Engineer: The target is a bacterial HTH merR-type domain-containing protein.

Target sequence: MTSAKRIRLGKGLMKVGEIAEEAGVMPSTVKFYTEEGLLDVADRTLGGYRLYDRDKTIRRVIAIRAMTSRRLSLSELRPKRN

Starting binder: NELEALLKEFAKASEEDLPKVVEKLKKLLERIAKASIEDGEEALASMRDFFQKNPGLSRKKKRALIKLFIALYELIEEAKEKENQ

In silico complex, binder last:
Amino acid sequence: MTSAKRIRLGKGLMKVGEIAEEAGVMPSTVKFYTEEGLLDVADRTLGGYRLYDRDKTIRRVIAIRAMTSRRLSLSELRPKRN
Amino acid sequence: NELEALLKEFAKASEEDLPKVVEKLKKLLERIAKASIEDGEEALASMRDFFQKNPGLSRKKKRALIKLFIALYELIEEAKEKENQ
């Protein structure tokens, strides 16, 4: 299991599919947000694959869905202080 | 209120004026978020409500508004993290 993937994830750099899995969206959604200029590509692999900062990107995906979805409420954006 | 007035200006802005209105919104949202987390969250709710009630906004305006929402959201999250230090 030790691999370049483990090192990359230790730096908080994720590929499109990894962002999608963690955020609960399809990879095509992450690609669409990127093409619209809503997400930032932090780096690229040697093969040219996009890499995203995990924490910043997940927060942005959550925020975009909160703003654009009629079913989600802004309570999902509040700190957990219960 | 000042945010609601500026959002209405944003909706009516020409393409030529849009960057200036976006900058005004950005500055206002930064001031709100720095004032308090609660004010920032109220601003998020207002922006979402405006977006939902204005489906006729151009694609360019929708993108700009979403970017402003994301920026505000991030400022609020940073403020919450600093409270936990």

Analyst: Every structure and outcome here comes from computation, not from measurement.

Engineer: Does F69I with Y73L, in the binder's fourth helix, leave binding intact?

Analyst: No, predicted binding is severely impaired. F69 originally rests against target A63, M67 and L77, and Y73 against target R59, A63 and L77. The mutant has no reliable pose. Smaller side chains may underfill this largely hydrophobic patch, but neither mutation can be blamed individually.

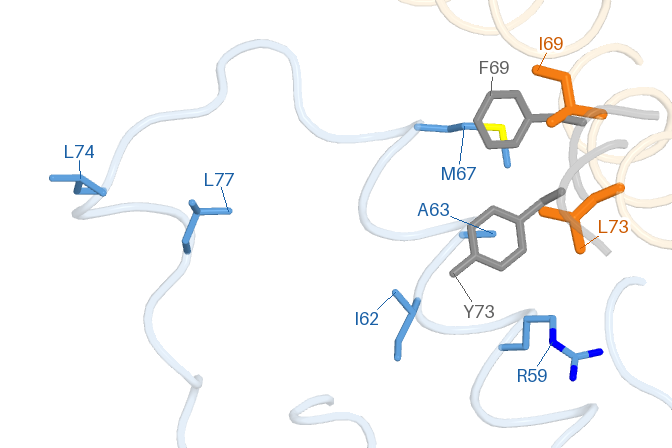
F69I and Y73L near target R59, A63, M67 and L77, with old side chains gray, new ones orange and target residues blue. Only one of the repeated predictions is pictured each time, with dashes for its possible hydrogen bonds; the text counts only contacts that most of the models share.

Engineer: Verdict on R48H, in the third helix?

Analyst: Neutral in the prediction, so the baseline stays. R48 hydrogen-bonds to the target backbone at A66, S69 and L72 and lies against M67 and L74. Histidine keeps only the S69 bond and packs against target M67, R71 and L72, while binder I66 loses touch with target M67 and T68. The ring's packing may offset these losses.

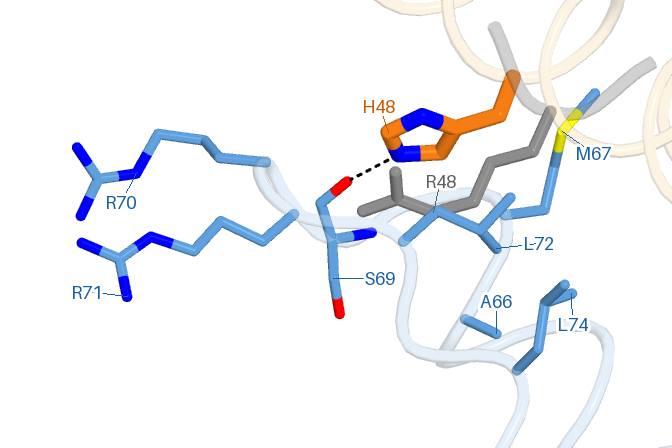
R48H beside target A66, M67, S69, R71 and L72.

Engineer: If R48E and F69L were adopted, would they be worth keeping?

Analyst: No, modelled binding declines sharply, and the binder cannot be placed with confidence. Glutamate cannot donate hydrogen bonds to backbone carbonyls as arginine can, and leucine lacks phenylalanine's broad face for target A63, M67 and L77. Either could be responsible.

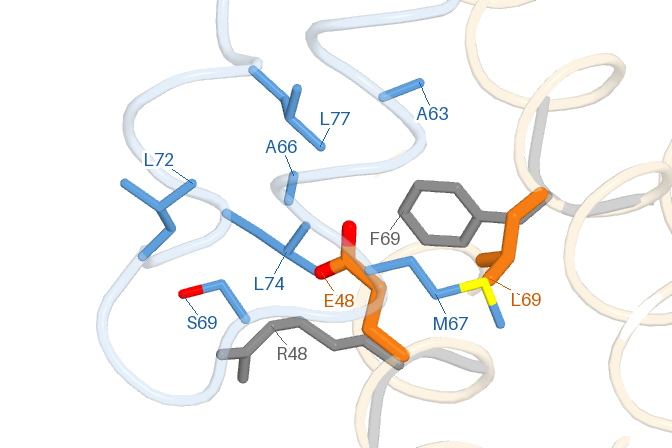
R48E and F69L laid onto the earlier design's pose, near target A66, M67, S69 and L77.

Engineer: Is R48K with E74S expected to enhance or reduce affinity?

Analyst: It is expected to reduce it. Lysine contacts target A66 and M67 but keeps only the backbone bond to A66. In the fourth helix, serine gives up E74's salt bridge to target R60 and merely grazes target R59. Binder I66 also loses target I64. Both mutations remove polar contacts, so both may contribute.

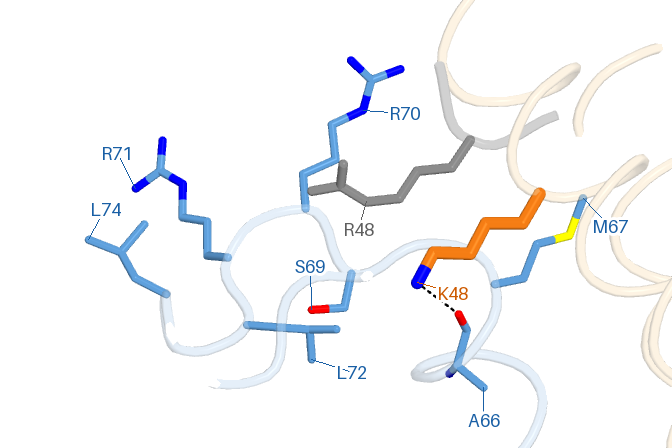
R48K beside target A66, M67, S69 and L72.

Engineer: Does K80R, late in the fourth helix, leave binding intact?

Analyst: Yes, and predicted binding improves, making this the baseline. Lysine only brushes target L77 and P79. Arginine hydrogen-bonds to the L77 backbone and packs against P79. The charge is unchanged, so its longer reach and flat, donor-rich tip probably account for the gain.

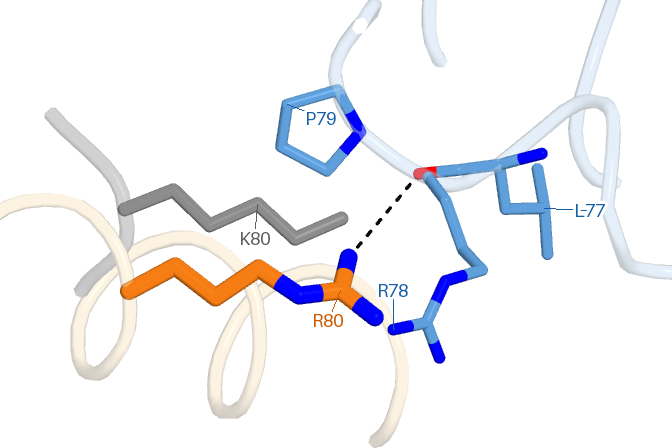
K80R near target L77, R78 and P79.

Engineer: Verdict on L44R with E77D?

Analyst: Predicted to be detrimental, so neither is kept. L44, in the third helix, lightly touches target L74 and L77, and E77, in the fourth, lightly touches target R59. Neither replacement holds a steady contact. A charge may be unwelcome beside those leucines, but such faint contacts leave the cause unclear.

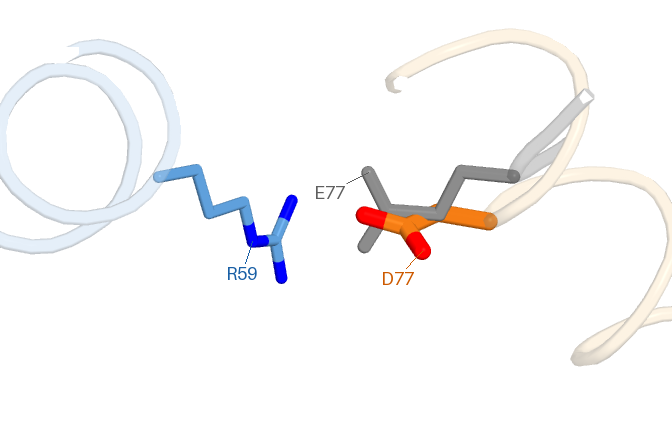
E77D near target R59.

Engineer: Would Q52V, in the third helix, be worth keeping?

Analyst: No, computed binding falls steeply. Glutamine hydrogen-bonds to the backbone of target M67, while valine hardly reaches M67 or R70. Valine is short and has no polar group, and with no other mutation present, that lost bond is the likely cause.

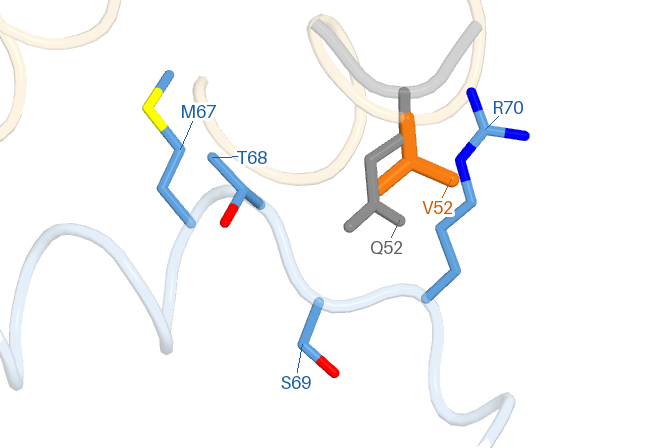
Q52V beside target M67, T68, S69 and R70.

Engineer: Is R48H with Y73V expected to enhance or reduce affinity?

Analyst: It is expected to enhance it, and both join K80R in the baseline. H48 again trades backbone bonds for packing on target M67, R71 and L72, keeping the S69 bond. V73 retains target A63 and L77 but lets go of R59. Binder L44 now packs against target L74, while I66 loses target M67 and T68.

R48H alone was neutral, which points toward the valine, perhaps because a compact side chain lets the helices settle differently. That comparison predates K80R, though, so the gain could depend on the combination.

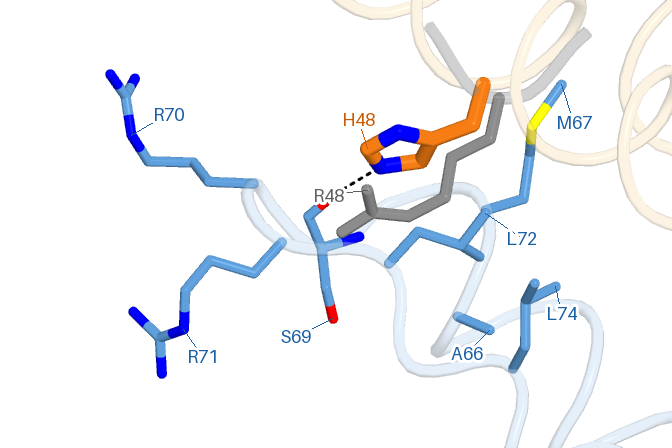
R48H near target M67, S69, R71 and L72.

Engineer: Does M47T with Q52Y, both in the third helix, leave binding intact?

Analyst: No, the prediction is much poorer. Position 47 only skims target M67 with either residue. Q52 bonds to the target backbone at M67 and S69, whereas tyrosine bonds to and packs against T68, S69 and R70. Binder F69 also gains target L72. These added contacts don't explain the drop. Losing the M67 bond might, as with valine, though M47T could also matter.

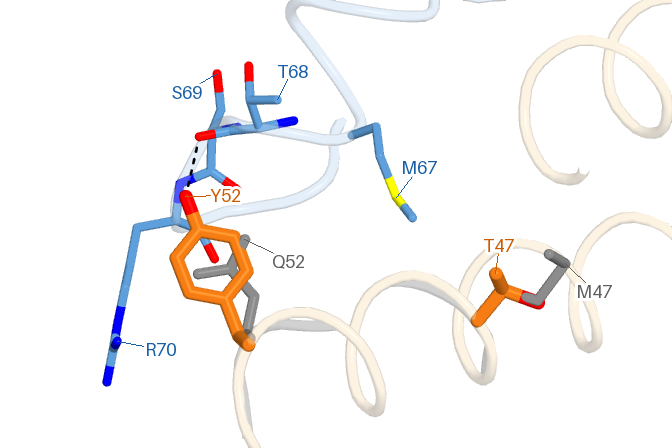
Q52Y and M47T near target M67, T68, S69 and R70.

Engineer: Verdict on M47I with Q52H?

Analyst: Predicted to be neutral, leaving the baseline unchanged. I47 remains at the fringe of target M67. H52 preserves the backbone bonds to target M67 and S69 and leans on T68 and R70. Binder F69 gains target L72, while F51 loses target T68 and L65 loses target M67. Histidine seems able to stand in for glutamine as a donor, supporting the importance of the M67 bond.

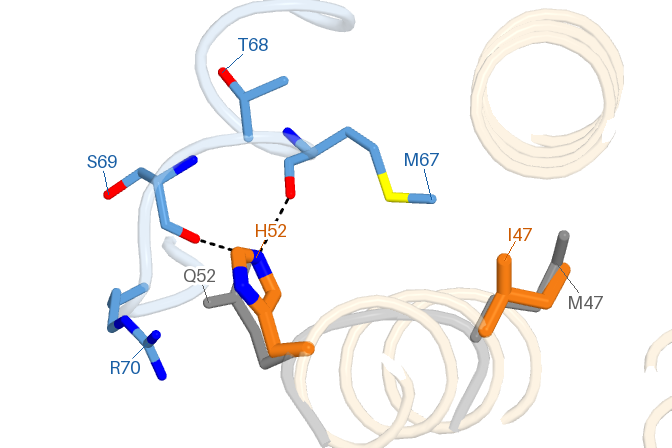
Q52H and M47I beside target M67, T68, S69 and R70.

Engineer: If I70T and E74S were adopted in the fourth helix, would they be worth keeping?

Analyst: No, predicted binding declines. I70 sits against target L38, R60 and I64. The smaller, more polar threonine contacts R60 and A63, abandoning L38 and I64. S74 loses the salt bridge to target R60 and finds no lasting partner. Both mutants containing E74S fare worse, which suggests the bridge matters, although neither isolates it.

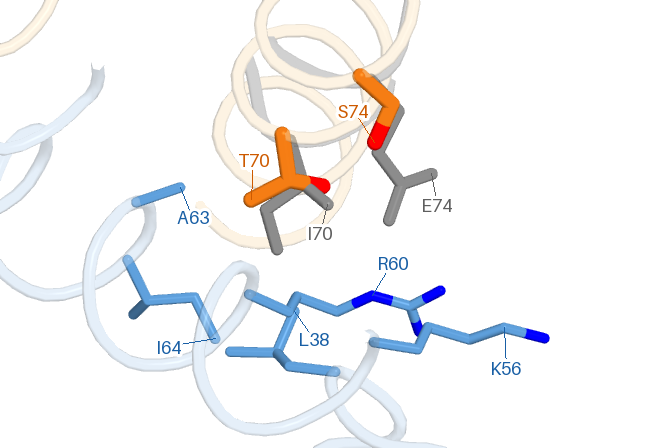
I70T and E74S near target L38, R60, A63 and I64.

Engineer: Is L65E, in the same helix, expected to enhance or reduce affinity?

Analyst: It is expected to reduce it. Both side chains pack against target M67, so the contacts alone give no explanation. A plausible cost is placing a carboxylate, which prefers water, against a hydrophobic methionine.

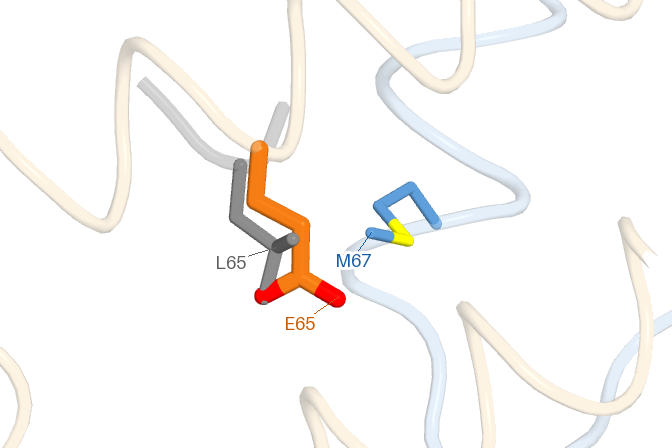
L65E beside target M67.

Engineer: Does I66L with F69V leave binding intact?

Analyst: No, modelled binding is impaired. In the fourth helix, L66 keeps isoleucine's contacts with target L38 and I64 and adds M67. V69 keeps target M67 but loses L77. Binder V73 picks up target R59, and L65 loses target M67. Every mutant that shrinks F69 does worse, so the ring probably matters, though each carries a second mutation.

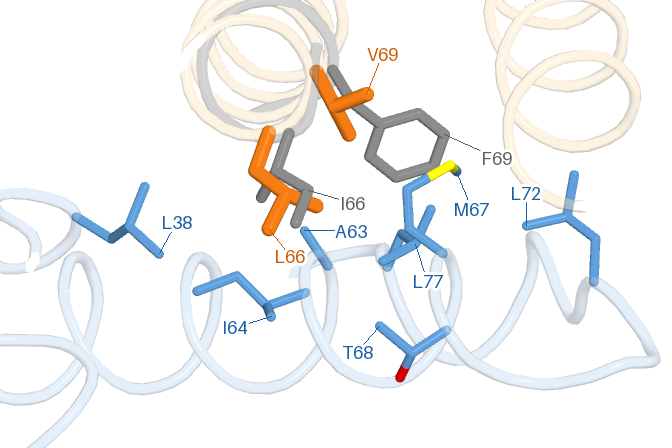
I66L and F69V near target L38, I64, M67 and L77.

Engineer: Verdict on K67R, also in the fourth helix?

Analyst: Neutral by prediction, and it is not adopted. Both side chains lie against target L38, and arginine adds a hydrogen bond to the backbone of target G37. A bond to a loop may gain little if water can satisfy the same groups.

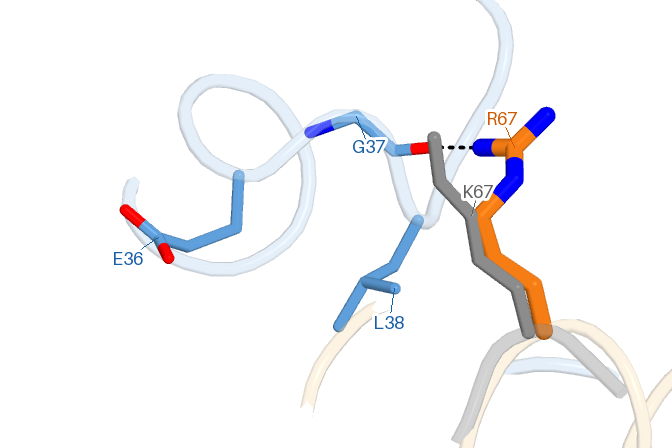
K67R near target E36, G37 and L38.

Engineer: Would Q52A with L65K be worth keeping?

Analyst: No, predicted binding drops heavily, with no dependable pose. Alanine cannot make glutamine's bonds to the target backbone at M67 and S69, and lysine puts a charge where leucine meets target M67. Both echo earlier single mutants that fared poorly, so both may contribute.

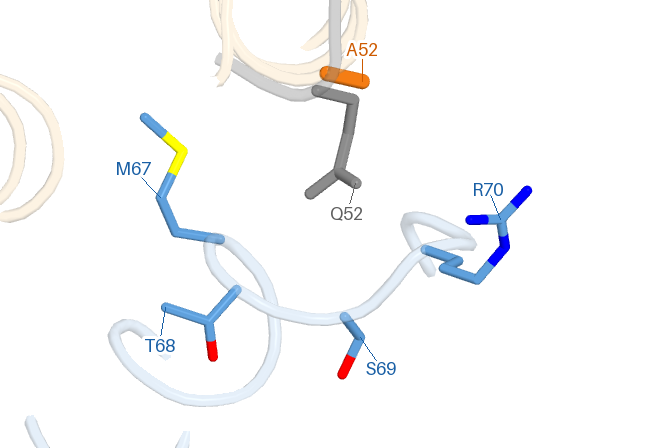
Q52A laid onto the earlier design's pose, near target M67, S69 and R70.

Engineer: Is A45R with E77D expected to enhance or reduce affinity?

Analyst: It is expected to enhance it, and both enter the baseline. In the third helix, A45 scarcely reaches target L72, while arginine's long side chain packs against L72 and L74. E77 by now packs against target R59 and forms a salt bridge with it, and the shorter aspartate keeps just the bridge. The new packing may help, but the two effects are not separated.

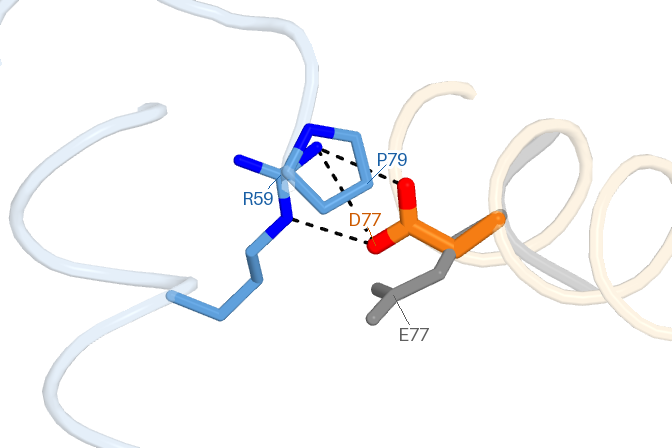
E77D near target R59 and P79.

Engineer: Does R45N then leave binding intact?

Analyst: Yes, predicted binding is essentially untouched, and the baseline keeps arginine. Asparagine makes only glancing contact with target L72 and L74, so arginine's packing appears dispensable. E77D may therefore have contributed to the previous gain, although it also appeared in a poorer mutant alongside L44R.

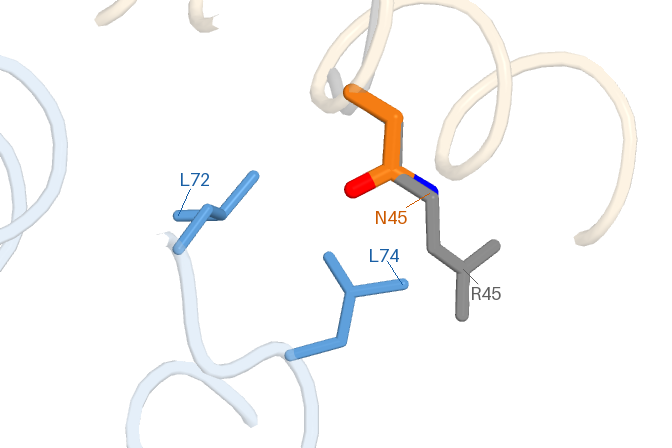
R45N beside target L72 and L74.

Engineer: Which design is best overall?

Analyst: The one carrying A45R, R48H, Y73V, E77D and K80R. It is predicted to bind far better than the start, with a confidently modelled interface. Its R80 now packs against target R78, close to a like charge, so the earlier bond to target L77 is not a fixed feature.

Final binder: NELEALLKEFAKASEEDLPKVVEKLKKLLERIAKASIEDGEEALRSMHDFFQKNPGLSRKKKRALIKLFIALVELIDEAREKENQ

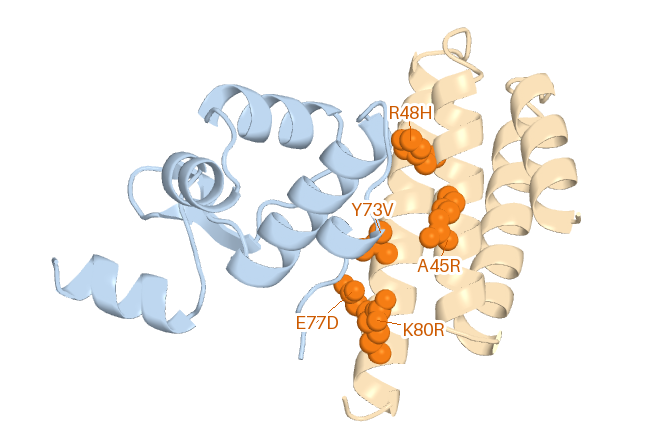
The final complex, with the target pale blue, the binder pale orange and side chains that differ from the start as orange spheres.

Engineer: What does this target want from a binder?

Analyst: The predictions favor hydrophobic side chains over target L38, A63, I64, M67 and L77. On the binder, that means leucine at 65, isoleucine at 66 and 70, phenylalanine at 69 and, alongside H48, a compact valine at 73. The target backbone from M67 to L72 suits hydrogen-bond donors: glutamine or histidine at binder 52, reaching M67, and histidine or arginine at 48.

Around that core, the models favor acids at binder 74 and 77, facing target R60 and R59, and arginine over lysine at 80. Binder R59 and R63 pair with target E36, and binder E41 with target R78, though no mutant tests these. Binder positions 45 and 67 tolerate some variation.

The predictions argue against losing the backbone bond from 52 or placing a charge at 65. Less certainly, since those mutations come in pairs, they discourage shrinking F69, making 70 polar and removing the acid at 74.